# Minibinder mutants against a bacterial putative ABC transporter ATP-binding protein

The target was a putative ABC transporter ATP-binding protein from bacteria.

Target sequence: MRSTQNEPIIVVEKATVRFGSNTVLQDVSFQVRKGEILVIVGESGCGKTTLLKVMIGLQKTTSGRVLFGGMDIMAAEERELNDFRQNIGVLFQSSALFSSMTIRENIALPLTEYTNLDAATIDLIVKMKLGMVNLAGYENHNPSELSGGMKKRAGIARAMALDPLVLFFDELSAGLDPITAVELDDLIIKTNEALGTTMVVVSHELQSICKIADRVIMLDKKSKGIIAEGTPEDLREKSTDPRVKSFFLRQAPENSNQDRSYVR

Starting binder, the first reference: MKKLSEKEKKKKKYKALVKKFSKENIEPIEYQLEQAKESGNYSEEEVKLFKKYVKSQKKNSKFLLKSMEKQIDKL

Folding the sequences together gives this model.
Amino acid sequence: MRSTQNEPIIVVEKATVRFGSNTVLQDVSFQVRKGEILVIVGESGCGKTTLLKVMIGLQKTTSGRVLFGGMDIMAAEERELNDFRQNIGVLFQSSALFSSMTIRENIALPLTEYTNLDAATIDLIVKMKLGMVNLAGYENHNPSELSGGMKKRAGIARAMALDPLVLFFDELSAGLDPITAVELDDLIIKTNEALGTTMVVVSHELQSICKIADRVIMLDKKSKGIIAEGTPEDLREKSTDPRVKSFFLRQAPENSNQDRSYVR
Amino acid sequence: MKKLSEKEKKKKKYKALVKKFSKENIEPIEYQLEQAKESGNYSEEEVKLFKKYVKSQKKNSKFLLKSMEKQIDKL
Repeated sequence: MRSTQNEPIIVVEKATVRFGSNTVLQDVSFQVRKGEILVIVGESGCGKTTLLKVMIGLQKTTSGRVLFGGMDIMAAEERELNDFRQNIGVLFQSSALFSSMTIRENIALPLTEYTNLDAATIDLIVKMKLGMVNLAGYENHNPSELSGGMKKRAGIARAMALDPLVLFFDELSAGLDPITAVELDDLIIKTNEALGTTMVVVSHELQSICKIADRVIMLDKKSKGIIAEGTPEDLREKSTDPRVKSFFLRQAPENSNQDRSYVR
Repeated sequence: MKKLSEKEKKKKKYKALVKKFSKENIEPIEYQLEQAKESGNYSEEEVKLFKKYVKSQKKNSKFLLKSMEKQIDKL
């Protein structure tokens, strides 16, 4: 695992997001360190997706700042936002590969959008990114020919197409069998270790969180903010908040179903 | 009081940091180039195409560095 550095690449300062009178995020502050895998967790509806959208410039805050390498993306002009977008890679849970395009064409999209590279160069980059996600040879396949796990790997290749500074993944392992989910977690770890790429991941999958995260931030629906921050081990072992403890200490139901017959 | 001097020290520190980040952002791309060369799986023409990509990404990194330095100058 790449060592965490003290210097942040992303700084979120007192971020508040309201939709009319409905506050979704309130006074949220945290940092992402370069080379770190940060995982954001919490209940459905706690604002995880809204926070992710804020961090990638798709959602403006009502107040607060988001600094990317010192640039405030909440206040950025369109030209500055374009520079920012070239330097991040994103895979939303709902971001499907375009079914009318081959795998090659899907992965090439960021390169054609943001560079003036010729087709031969773009084709080479696509070949290399497919190799990195263990999909060598699938360039000319359609998305319908791929399993769910293979579609996720192709989406990761697309997110990595421009070698971005930060990768953002939303619910990467959702809907996958346990073996395929572990293989994706291994890919995330290997990519981070080999390239040092900073990653922000939204997840509900406890096994994945504990395996991949350098640090976890937990959001809470009622407080609309962060209720815990630390390593998975620290949150599991040292947290006094019952919401945090119950999330990290879940057990298989089979043990909890044994009645202890003790007459008192 | 010399608050301006300490403010100038902070600006110098942050500028050095963003230059470090800019260099470190290219290192993974240069690593990929070296892996391509060492693997033997890529022709000399393909390596040349990848070098063209490396140049493109270095140019992008310089533009980002300039944007970050402008923000630091406003502190």

All structures and outcomes came from computed predictions of the complex, and none was measured.

## The interface around target residues 115–128 and 161–165

Scoring of binder mutation S56L placed its predicted binding below the reference. S56, on the binder's second helix, had rested against target L117. Leucine kept that contact and reached target T115, but binder F50 lost its packing with target I125. The larger side chain may have disturbed the fit further along the helix, and the starting design remained the reference.

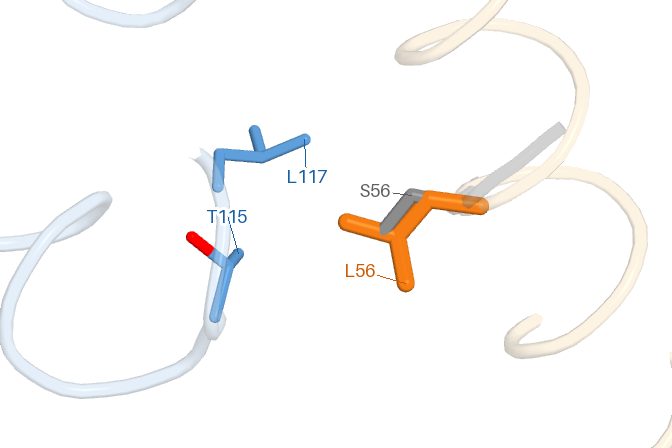
S56L beside target T115 and L117, with the old side chain in gray, the new one in orange and target residues in blue. Each close-up shows one of several predicted models, with close polar atoms joined by dashes; some don't hold up in repeat predictions, and the text doesn't count them.

The pair Q32H and E46I was flagged for a large predicted loss of affinity. Binder Q32 had only grazed target M128, M132 and L195, whereas E46 had packed against target L124 and formed a salt bridge with K127. The mutant could not be placed reliably on the target. Isoleucine cannot make that salt bridge, a plausible cause, although the two mutations were not separated.

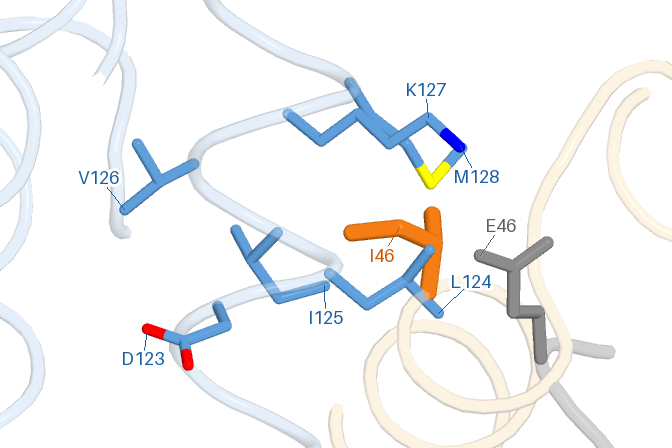
E46I superimposed on the reference pose, near target L124, K127 and M128.

Under N25D, predicted binding was far worse. N25, on the binder's first helix, had lain against target L165, and the mutant had no dependable binding mode. Aspartate is nearly the same size as asparagine, so charge was the likelier problem: a carboxylate would sit beside a hydrophobic leucine and not far from target D163.

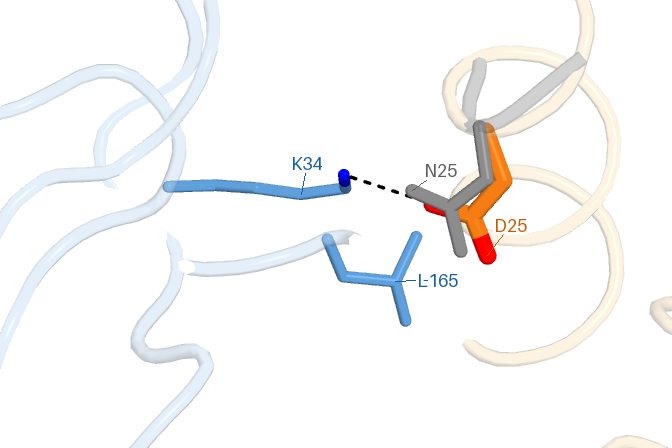
N25D with target K34 and L165.

Much weaker binding was computed for L49F with N60D. Binder L49 had packed against target A120 and T121, and N60 had only brushed target Q86. No trustworthy complex emerged. Either a ring too bulky for its site or the added negative charge could have been responsible.

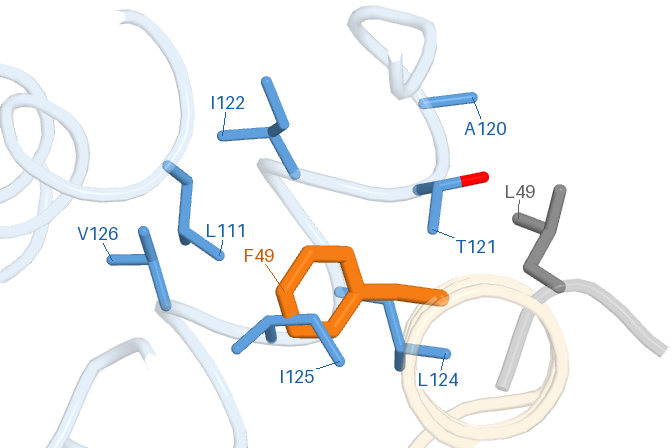
L49F overlaid on the reference pose, near target A120, T121, L124 and I125.

Scoring of Y53L with Q57V put the mutant far below the reference in predicted binding. Binder Y53 had packed against target L117, I125 and D163 while hydrogen bonding to D163 and the A161 backbone. Binder Q57 had bonded to the backbone of target L162. Neither aliphatic replacement can form side-chain hydrogen bonds, which may be why the mutant's position on the target became uncertain.

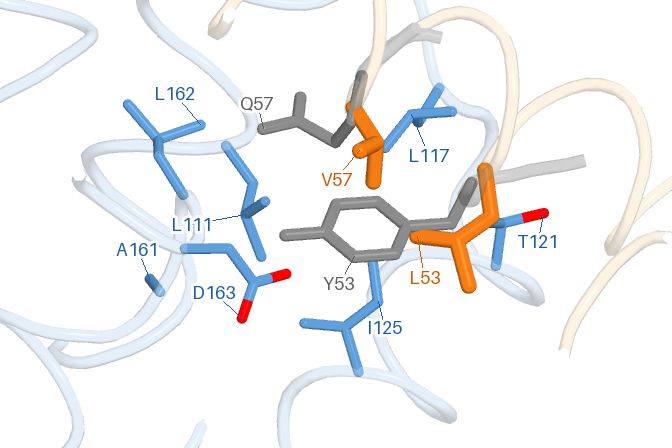
Y53L and Q57V with target L117, I125, A161, L162 and D163.

E46D with Y53M drew a flag for a steep drop in predicted affinity. Again the complex was too uncertain to read new contacts from. Aspartate keeps the charge of binder E46 but has less reach toward target K127, and methionine lacks the ring and hydroxyl that Y53 had presented to target I125, A161 and D163. Either change could have mattered.

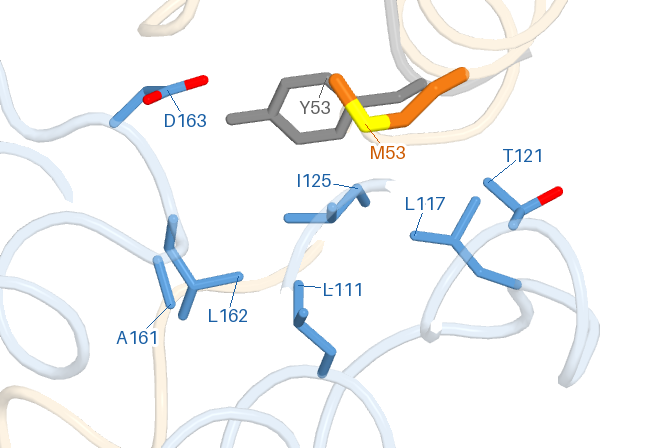
Y53M among target L117, I125, A161 and D163.

## The second helix opposite target D83

Under F63S, modelled binding was far better. Binder F63 had made no lasting contact with the target, whereas serine hydrogen bonded to target D83. Neighbouring binder L64 gained packing against target F68, although Y53 lost its contact with target L117. A small hydroxyl probably suited the acidic surface better than an unpartnered ring, and may have let the helix settle closer. This mutant became the reference.

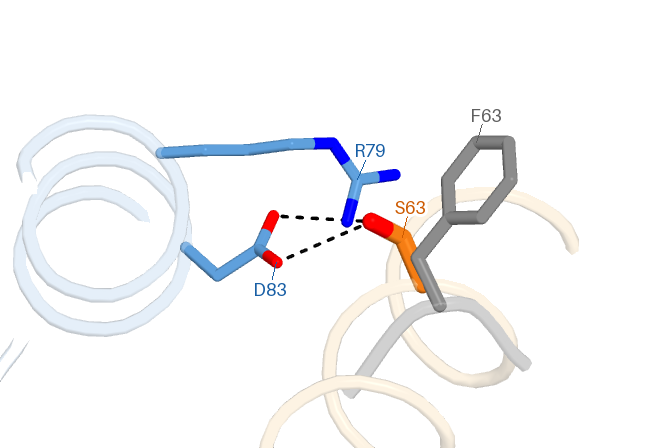
F63S beside target R79 and D83.

For L64I, made on the F63S background, much weaker binding was computed. Leucine had touched target F68, D83 and N87, but isoleucine retained only D83. The hydrogen bond from binder S63 to target D83 disappeared, binder N60 switched its bond from target N87 to Q86, and binder M68 left target G69. Branching nearer the backbone apparently changed the fit of this whole stretch, even at the same side-chain volume.

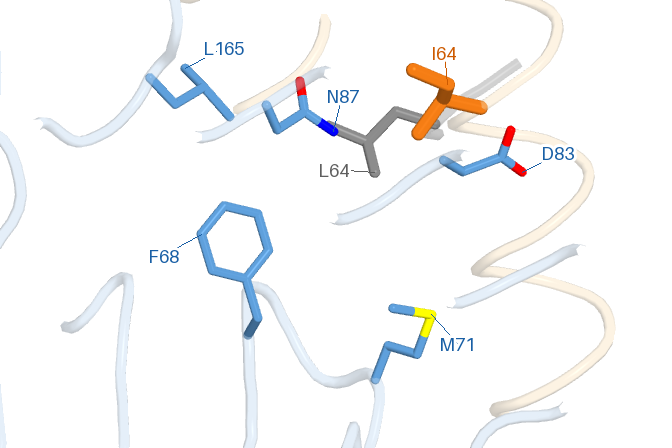
L64I with target F68, D83 and N87.

## Contacts along both helices

Scoring of I29E with F50Y placed predicted binding below the reference. Binder I29 had packed against target D163, while glutamate found no steady partner, perhaps because the two acids repelled each other. Y50 kept target I125 and M128 but lost L124. The first helix also rearranged its contacts, with binder F21 trading target P8 and K34 for F68 and L165. The cost could not be assigned to one mutation.

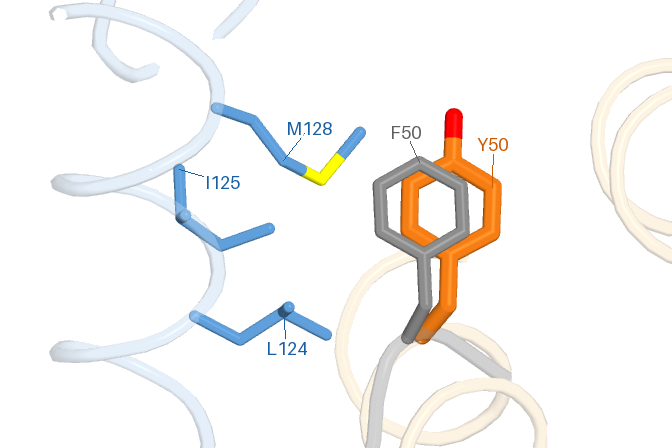
F50Y with target L124, I125 and M128.

E24L was flagged as making little difference to predicted affinity. Both side chains packed against target K34, while binder F21 moved from target P8 and K34 to L165. The negative charge at this position therefore seemed dispensable. The mutation was not carried forward.

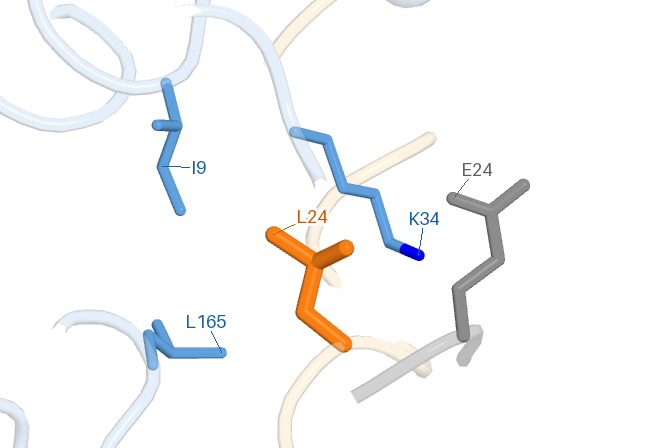
E24L near target I9, K34 and L165.

Under N25E with E46Y, binding was predicted to be far worse. Binder N25 had touched target L165, and E46 had engaged target L124 and K127, but the mutant had no credible placement. As in N25D, an acid occupied position 25, and as in E46I, the charge for the salt bridge was gone. Either might have been enough.

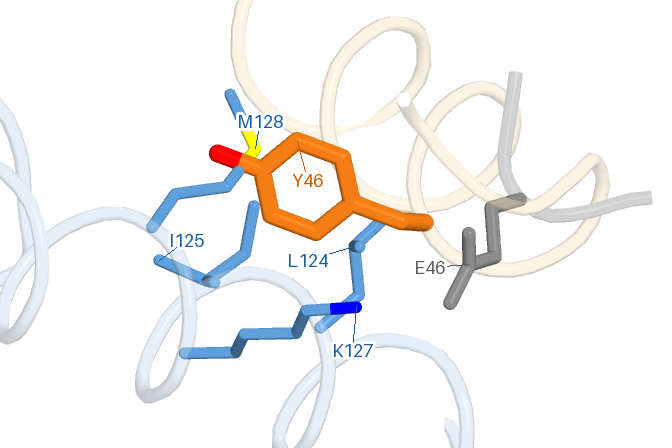
E46Y laid over the reference pose, with target L124, K127 and M128.

Weaker binding was computed for L17Y with L49Y. Y17 kept the leucine's contact with target E7, added G69 and hydrogen bonded to the P8 backbone. Y49 touched the same target A120 and T121 as before. Elsewhere, binder Y14 gained a bond to the target G69 backbone and E24 a salt bridge with target K34, but binder Q32 lost its bond to target K129 and Y42 its packing with target M128. The new polar contacts evidently did not cover the costs.

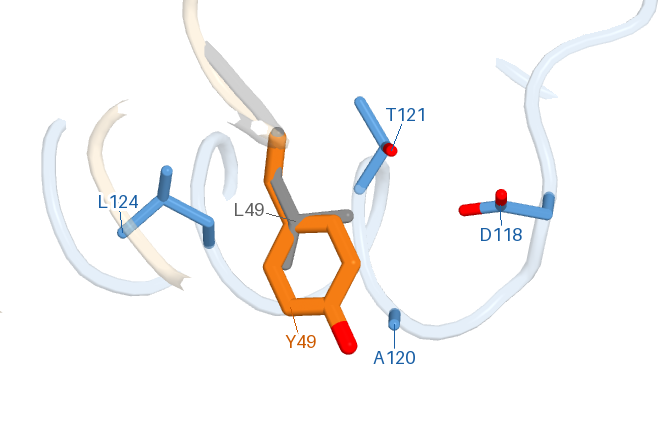
L49Y in the double mutant, with target D118, A120, T121 and L124.

Scoring of L49Y alone put its predicted binding far below the reference. Tyrosine still lay against target A120 and T121, yet binder P28 lost target L195 and Q32 again lost its bond to target K129. The local contacts did not explain so large a drop, though the ring may have nudged the binder out of position. The milder result for the double mutant suggested that L17Y had offset some of the damage.

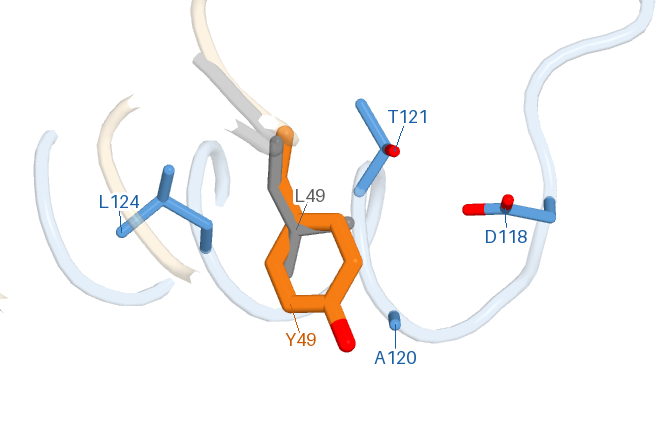
L49Y alone, with target D118, A120, T121 and L124.

L49F alone was flagged for a large loss of predicted affinity. Where leucine had fitted against target A120 and T121, phenylalanine left no reliable complex. Its earlier pairing with N60D might therefore have fared badly through L49F alone. Both aromatic replacements pointed to limited room against this target helix.

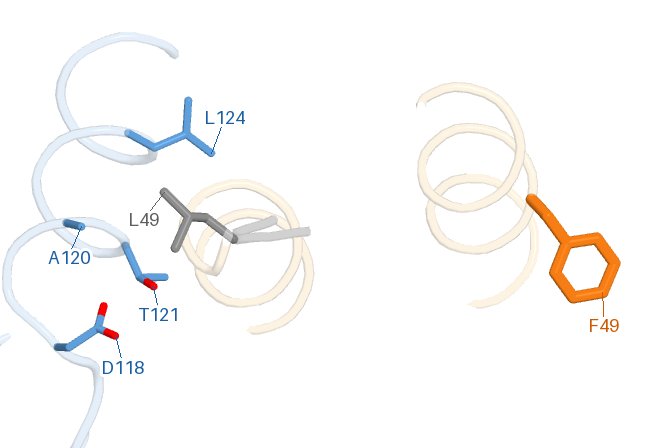
L49F superimposed on the reference pose, beside target D118, A120, T121 and L124.

Under K52Y with S67M, modelled binding was worse. Binder K52 exchanged a salt bridge with target D118 for tyrosine packing against L117. M67 touched target M71, E80 and D83 but gave up the serine's hydrogen bond to D83. Binder Y53 also lost its bond to the target A161 backbone. Both mutations removed a partner for a target aspartate, and extra packing seemed a poor substitute.

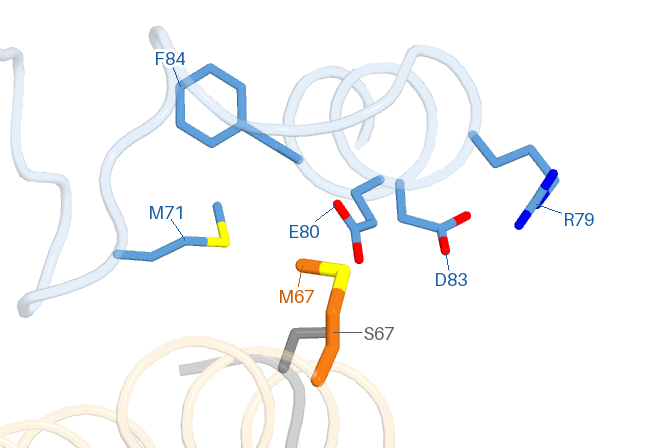
S67M with target M71, E80 and D83.

Essentially unaltered binding was computed for P28W. Tryptophan kept the proline's contact with target L195 and extended to A194, and binder E24 gained a salt bridge with target K34. The site appeared to accept bulk without rewarding it, so the reference still carried only F63S.

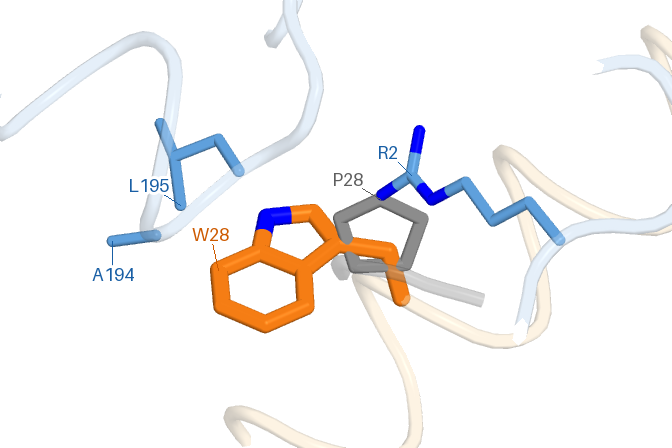
P28W near target R2, A194 and L195.

Scoring of N25H with Q57R placed predicted binding above the reference. H25 kept the contact with target L165 and added a hydrogen bond to the D163 backbone. R57 packed against target L162, replacing the glutamine's backbone bond. Binder K20, F21 and E24 all picked up target T4, while Q32 lost its bonds to target K129 and D163, and F50 lost target L124. The histidine bond, or positive charge near target D163, may have helped, but neither mutation was tested alone. Both joined F63S in the new reference.

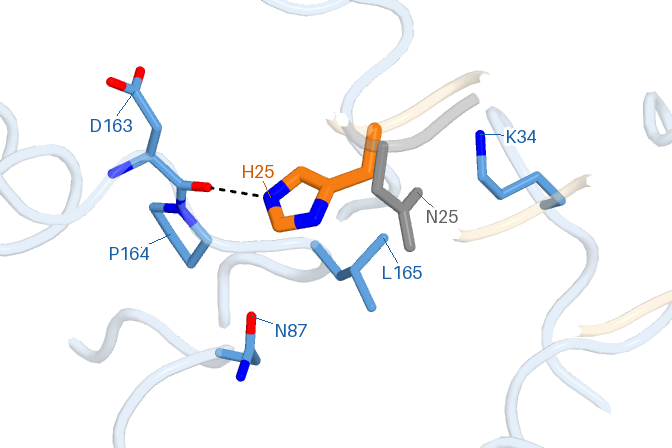
N25H with target D163, P164 and L165.

E46D with V47A was flagged for a predicted loss of affinity. D46 still packed against target L124 but no longer formed the salt bridge with K127, and neither valine nor alanine at binder position 47 held a steady target contact. Binder Q32 regained its two hydrogen bonds, while K20 and F21 lost target T4. The shorter acid was the likelier cause, though an indirect effect of V47A was not excluded. The pair was dropped.

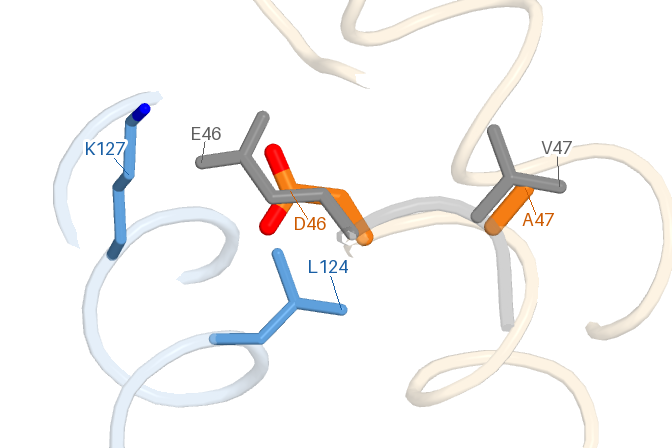
E46D and V47A with target L124 and K127.

## The whole interface

The best design carried N25H, Q57R and F63S, and its predicted binding was far better than that of the starting binder.

Final sequence: MKKLSEKEKKKKKYKALVKKFSKEHIEPIEYQLEQAKESGNYSEEEVKLFKKYVKSRKKNSKSLLKSMEKQIDKL

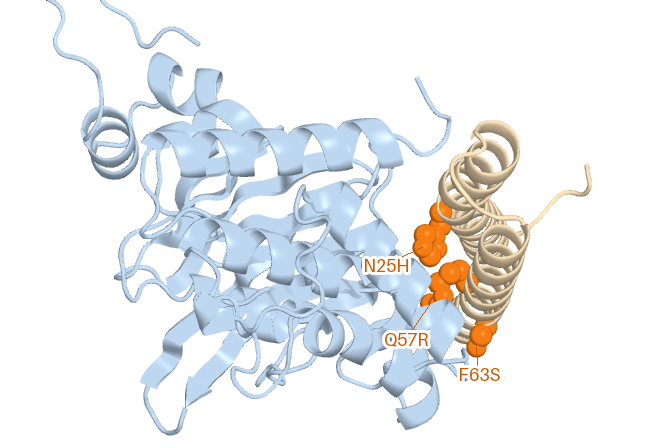
The final complex, with the target in pale blue, the binder in pale orange and the side chains changed by N25H, Q57R and F63S as orange spheres.

The predictions favored a binder whose second helix combined hydrophobic packing with well-placed polar groups. Binder L49 fitted target A120 and T121, F50 covered target I125 and M128, and Y53 supplied both a ring and hydrogen bonds at target A161 and D163. Glutamate at binder position 46 and lysine at 52 paired with target K127 and D118. Of these positions, only 49 was mutated on its own, so the other preferences were less certain.

Further along that helix, the predictions favored small hydrogen bond donors facing target D83, most clearly serine at 63 and probably also at 67, with leucine at 64 reaching target F68 and N87. Histidine at binder position 25 and arginine at 57 were favored as a pair beside the target's 162–165 loop. Binder positions 24 and 28 tolerated the hydrophobic replacements tried, without benefit.

The changes to avoid, on these predictions, were an aromatic ring at binder position 49, a return to phenylalanine at 63, isoleucine at 64, and an acid at 25 or possibly 29. Mutants that gave up the salt bridges of E46 or K52, or replaced Y53, were also consistently disfavored.